Target, the ribonuclease P protein component: MMRKRAEFLAARNGTRINGRTVRLEMRRRDPGEAGETPRVGFTVTRKIGGAVVRNRAKRRLREAVRLAAARDMRPLHDYVIISKPDVLTAPFSALCEDLRQVIARAHGRAARTGPEQTPGHRGQPSPKRSHG

Starting nanobody, numbered sequentially along its chain: EVQLVESGGGLVQPGGSLTLSCAASGFTFRIWALAWYRQAPGKKRELVAGITDRGRTLYMDSVKGRFTISRDNAKNSVYLQMNSLRAEDTAVYYCAAGWGDDDGLEEFMDYWGQGTLVTVSS

Backbone model:
Amino acid sequence: MMRKRAEFLAARNGTRINGRTVRLEMRRRDPGEAGETPRVGFTVTRKIGGAVVRNRAKRRLREAVRLAAARDMRPLHDYVIISKPDVLTAPFSALCEDLRQVIARAHGRAARTGPEQTPGHRGQPSPKRSHG
Amino acid sequence: EVQLVESGGGLVQPGGSLTLSCAASGFTFRIWALAWYRQAPGKKRELVAGITDRGRTLYMDSVKGRFTISRDNAKNSVYLQMNSLRAEDTAVYYCAAGWGDDDGLEEFMDYWGQGTLVTVSS
């Protein structure tokens, strides 16, 4: 479980994949960083709703990772799962499938681009189309 | 079902003005970021202007000072006021909605309209 703000910030500059119910930010940990097991963090903004609503979204995501997506996660990688509102209403099977697809796409994209990466510009408009 | 429906496109002379509108339905409009993109024939689709759920705006350099994005949460609508139009503004204009985080406009859009054609010709 990711807990440190710095780890969340580092993942933002990694591989980013837009899914139907979530957005995924993934990075491979640098040599020398502690721990071999995959780390997973969850982000649910306050604009989705109050604390009860946000905790429900985190619970649904945590369960979907445990039951379905964790097997696809790799050592030495950090995964930040950003909830969209549809996490609250989507069928659980659709949530699981979405998580598996974004993880597979993230690893596929990372393999094609290698360790070298163009710096990201979060919050800056981009002409690039979303895969939705 | 999420729908974004653009209107207001048409033929206009250089120096003229148009207002594009986009009516949204099927989602909680006020908490999503909205944007206008455009695509000229043979070119990549590019971001023109964006507006966050909190009203923060961003514009591509070539339209700053000429175009204004705005939103009306009561009408579930986003607008693009285009002034001082030039031939190079000719494109299909698309309305898009994306899940913005931390008051930033994300590069990913989740929902797209079908587009409205703007032609600027002498």

Every structure and binding effect described here is computed rather than measured.

The first candidate carries L58V in the binder's CDR2 and is predicted to be neutral. Neither leucine nor the smaller valine keeps in touch with the target, although the pose shifts. The starting design remains the current lead.

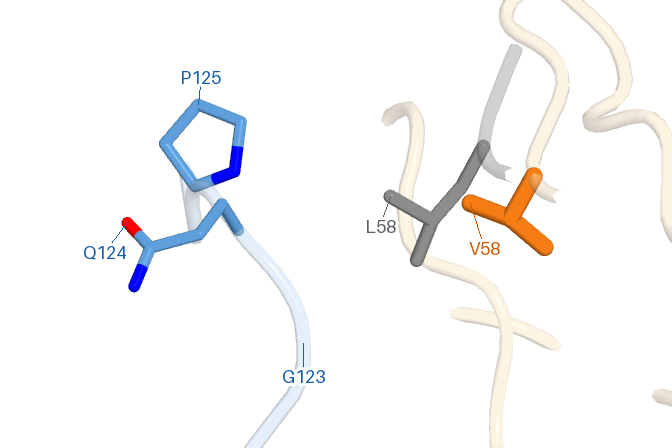
L58V with target Gly123, Gln124 and Pro125, showing the old side chain in gray, the new one in orange and the target's residues in blue. The close-ups each come from a single predicted structure, whose polar contacts are dashed; only those that persist from model to model count as bonds in the text.

E107Q, in CDR3, is predicted to improve binding. Glutamate only grazes target Arg16, Gln124, Ser126 and Lys128, and the uncharged glutamine, in a shifted pose, only grazes Gly123. Such faint contacts do not explain the gain. This candidate becomes the current lead.

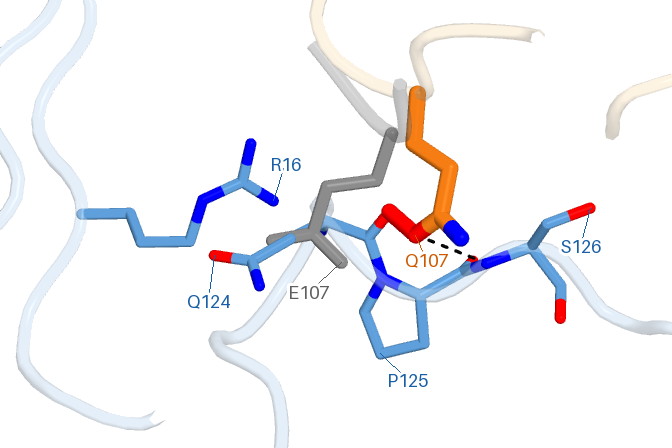
E107Q with target Arg16, Gln124, Pro125 and Ser126.

With W99E and F108E together in CDR3, predicted binding is far weaker. In the lead, Trp99 rests against target Lys47, Ile48, Lys84 and Pro85, hydrogen-bonds to the backbone of Ser83, and bonds to Arg23 through its own backbone. Phe108 lies against target Arg16, Asn18 and Arg23. The mutant cannot be placed reliably, suggesting that negative charge is no substitute for broad aromatic surfaces, even among basic residues. The two mutations' effects cannot be separated.

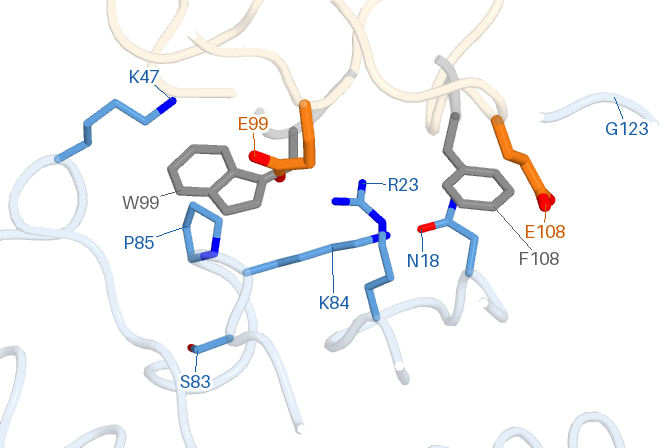
W99E and F108E laid onto the lead's pose, with target residues including Asn18, Arg23, Lys47 and Lys84.

W32L, in CDR1, is predicted to be strongly deleterious. Trp32 sits against target Pro85, and with leucine no dependable binding mode emerges. Aromatic faces pair well with proline rings, and a smaller, branched side chain probably cannot reproduce that fit.

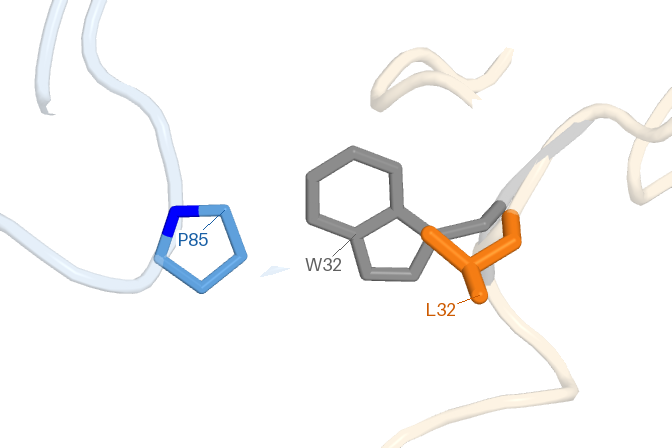
W32L laid onto the lead's pose, with target Pro85.

For M109D in CDR3, the predicted effect is strongly negative. Met109 merely brushes target Asn18, so its contacts do not explain why the complex becomes uncertain. The nonpolar methionine may support the loop's shape in a way that aspartate cannot.

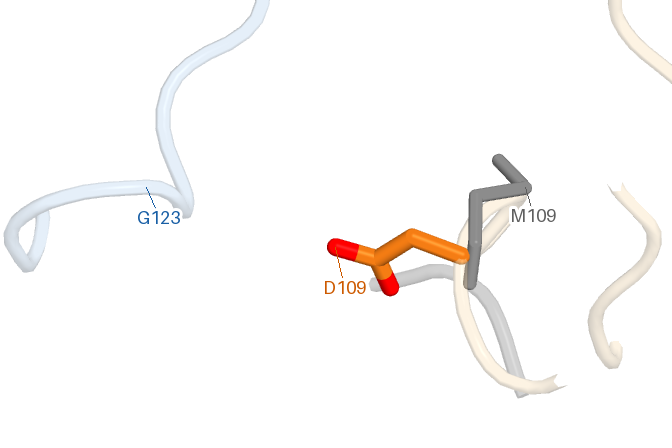
M109D laid onto the lead's pose, with target Gly123.

G100L, also in CDR3, is predicted to impair binding severely. The backbone of Gly100 hydrogen-bonds to target Lys47, whereas the leucine variant finds no convincing placement. A bulky hydrophobic side chain may be hard to accommodate at this point in the loop.

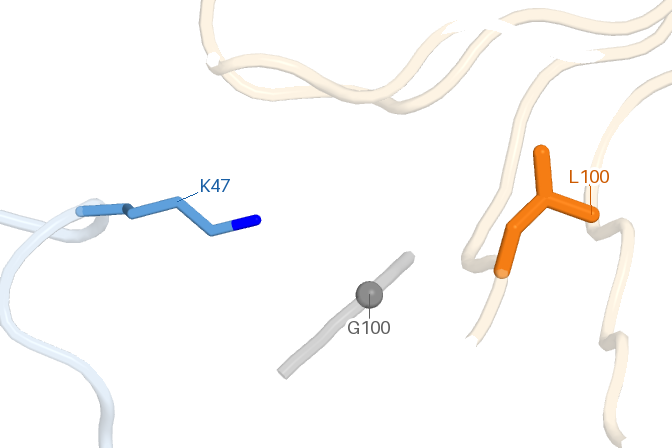
G100L laid onto the lead's pose, with target Lys47.

When CDR3 takes E106W, predicted affinity decreases sharply. Glu106 forms salt bridges with target Arg16 and Arg23 and also leans on the latter. Tryptophan removes the charge and adds bulk, either of which could explain why the binder's position is no longer well defined.

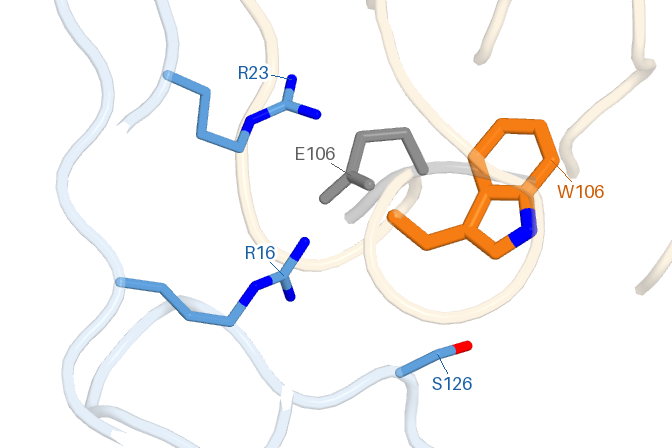
E106W laid onto the lead's pose, with target Arg16, Arg23 and Ser126.

The next candidate combines D101S, E106D, D110S and Y111V in CDR3, and predicted binding is much weaker, with no reliable complex. Asp101 and Tyr111 only skim target Thr45 and Asp86, respectively. More seems at stake in shortening Glu106, which reaches two target arginines, and in replacing Asp110, which hydrogen-bonds to target Asn18 and forms a salt bridge with Lys84. Still, no single mutation can be blamed.

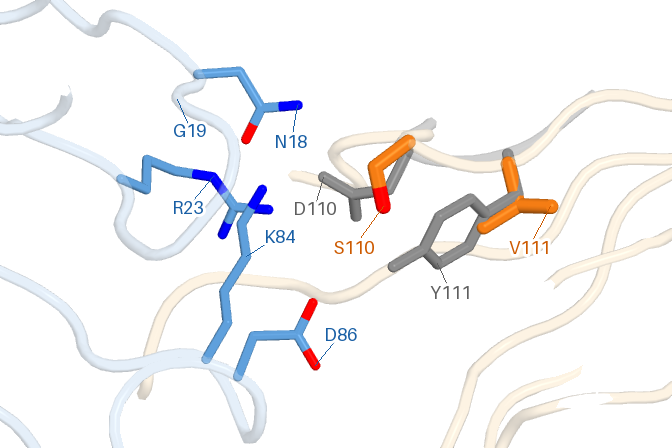
D110S and Y111V laid onto the lead's pose, with target residues including Asn18, Lys84 and Asp86.

With G100D and G104W in CDR3, predicted affinity increases. The binder adopts a different pose, in which Gly100's backbone hydrogen bond to target Lys47 gives way to light contact between Asp100 and target Arg23 and Lys47. Position 104 has no lasting contact as either glycine or tryptophan. The contacts leave the gain unexplained, though replacing two flexible glycines may reshape the loop. Both mutations join E107Q in the current lead.

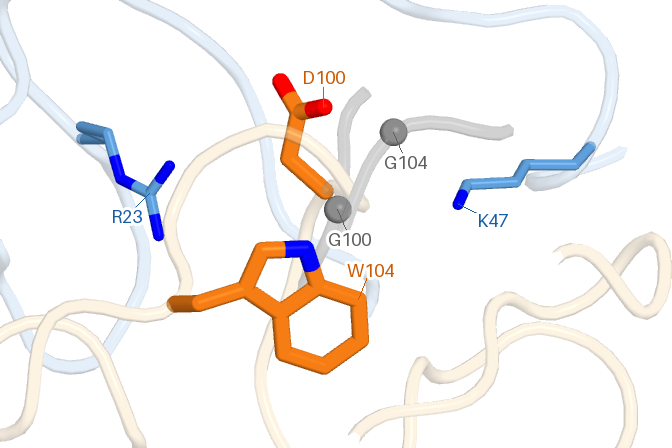
G100D and G104W with target Arg23 and Lys47.

Combining I31Y, L58H, W99D and D110A across the three CDRs is predicted to be highly deleterious. In the lead, Ile31 holds target Lys47 through packing and a backbone hydrogen bond, while Leu58 just brushes target Arg129. The candidate also gives up the Trp99 ring and the Asp110 charge that pairs with target Lys84. Disturbing several anchors at once plausibly explains the lack of a credible pose.

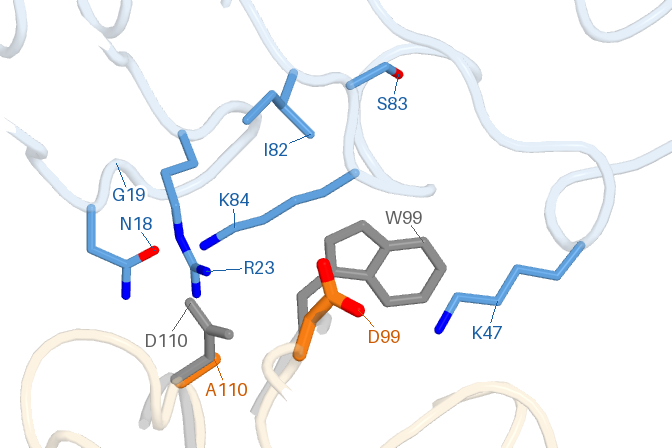
W99D and D110A laid onto the lead's pose, with target residues including Asn18, Arg23, Lys47 and Lys84.

Pairing W32L in CDR1 with L105Y in CDR3 has a strongly negative predicted effect. The lead sets Trp32 against target Pro85 and Leu105 against target Pro119, while the mutant's placement is uncertain. W32L was damaging alone and could account for this result, so little is learned about Tyr105.

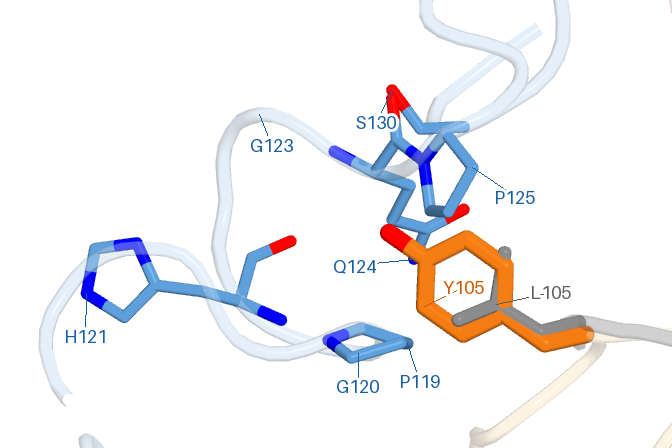
L105Y laid onto the lead's pose, with target residues including Pro119, Gly120 and His121.

Predicted binding is weaker with T28I and W32Y in CDR1, L58V in CDR2 and Q107E in CDR3. In a shifted pose, Tyr32 still meets target Pro85, and Glu107 gains a salt bridge with target Arg109. Position 28 has no steady partner before or after, and position 58 loses its faint contact with target Arg129. Tyrosine's smaller ring may cover the proline less well, but that change is not isolated. The lead is unchanged.

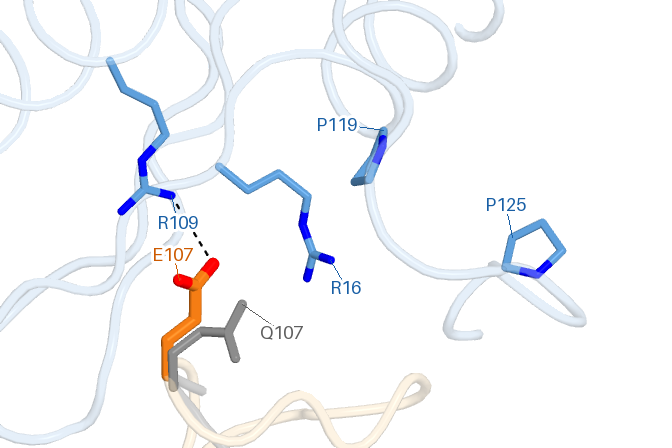
Q107E with target Arg16, Arg109, Pro119 and Pro125.

I31W in CDR1, together with L105N, M109L and D110G in CDR3, is predicted to impair binding greatly. The original residues meet target Lys47, Pro119, Asn18 and Lys84, and the mutant yields no trustworthy pose. Crowding at target Lys47 and loss of the Asp110 salt bridge are both plausible causes.

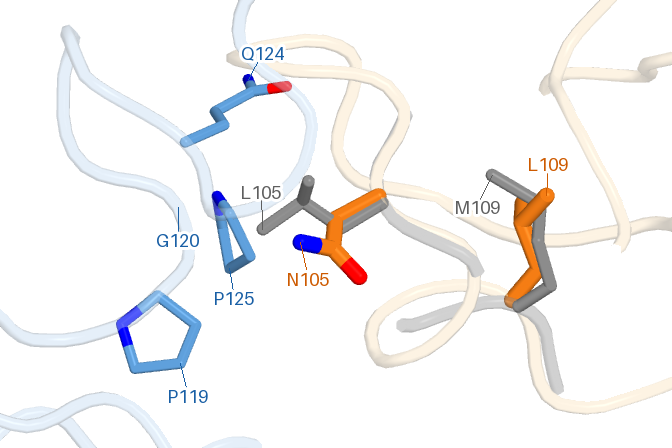
L105N and M109L laid onto the lead's pose, with target Pro119, Gly120, Gln124 and Pro125.

With L58D in CDR2 and F108Y in CDR3, predicted affinity decreases steeply. The pose shifts, and Asp58 lacks leucine's slight contact with target Arg129. Tyr108 still lies against target Arg16 and Asn18, adding a hydrogen bond to the backbone of the former and another from its own backbone to the latter, but it loses phenylalanine's packing against Arg23. Extra hydrogen bonds thus do not guarantee a gain, although either mutation could be responsible.

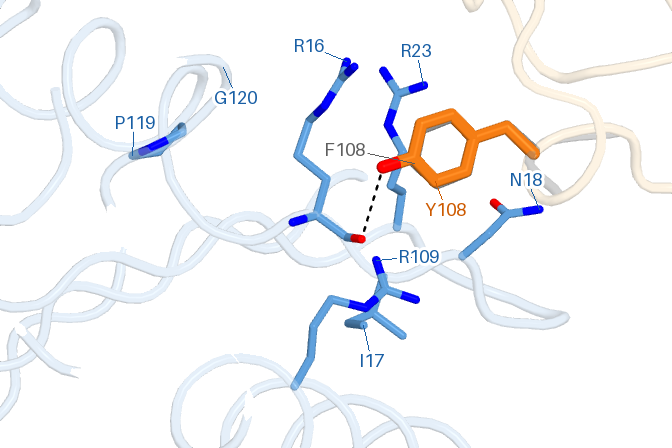
F108Y with target residues including Arg16, Ile17, Asn18 and Arg23.

A candidate with I31W, L58T, L105Y and Y111I, spread over the three CDRs, is predicted to be very deleterious, and its binding mode is unresolved. Leu58 and Tyr111 have only glancing contacts in the lead, the latter with target Arg20 and Asp86. Larger rings in place of Ile31 and Leu105 may disrupt packing against target Lys47 and Pro119, but neither mutation is tested alone.

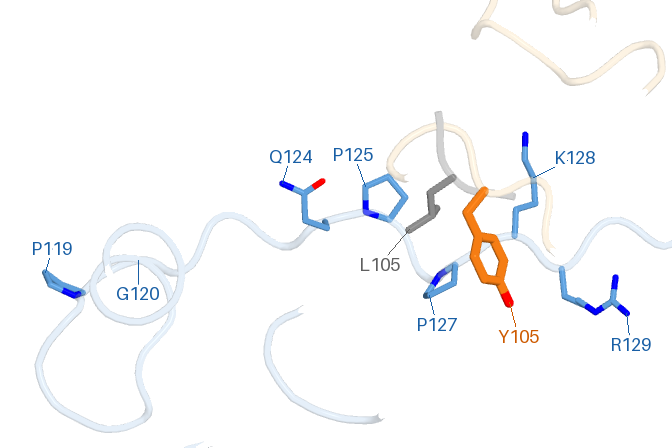
L105Y with target residues including Pro119, Gly120, Gln124 and Pro125.

For D100G, L105E, Q107E and Y111F, all in CDR3, the predicted effect is positive. The pose shifts, and Glu107 replaces glutamine's light touch on target Asn18 with a backbone hydrogen bond, adding a salt bridge to target Arg109. Gly100, like the aspartate, only grazes target Arg23 and Lys47. Glu105 gives up the packing against target Pro119, and neither it nor Phe111 keeps a steady contact. The salt bridge may help, but it also appeared in a candidate with weaker predicted binding, so the credit belongs to the combination. This candidate becomes the current lead.

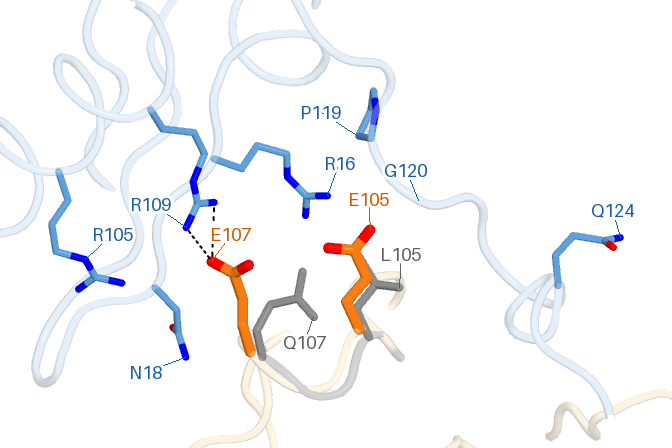
Q107E and L105E with target residues including Asn18, Arg105, Arg109 and Pro119.

That lead is the best design overall: EVQLVESGGGLVQPGGSLTLSCAASGFTFRIWALAWYRQAPGKKRELVAGITDRGRTLYMDSVKGRFTISRDNAKNSVYLQMNSLRAEDTAVYYCAAGWGDDDWEEEFMDFWGQGTLVTVSS

Its predicted binding is far stronger than that of the start, and its interface is modelled with confidence. Because positions 100 and 107 have reverted, it differs from the start only by G104W, L105E and Y111F. None of these is a main contact, so they may act through the conformation of CDR3.

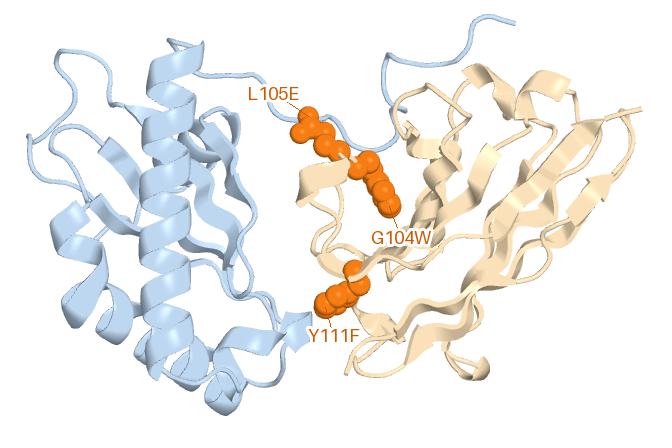
The whole final complex, with the target in pale blue, the binder in pale orange and the side chains that differ from the start as orange spheres.

Against this target, the predictions favor aromatic anchors surrounded by acidic side chains. The binder's Trp99 covers target Lys47, Ile48, Lys84 and Pro85, its Trp32 meets Pro85, and its Phe108 lies across Arg16, Asn18 and Arg23. An aliphatic Ile31 adds packing against target Lys47. Salt bridges link binder Asp53 to target Lys47, Glu107 to Arg109, Asp110 to Lys84, and Asp103 to Arg16 and Arg23, the pair that binder Glu106 engages in an earlier lead.

The predictions argue against trading the aromatic anchors for acids, and against leucine at binder position 32 or 100, aspartate at 109 and tryptophan at 106. Large rings at 31 and removal of the acid at 110 also look unfavorable, though that evidence comes only from combined mutations.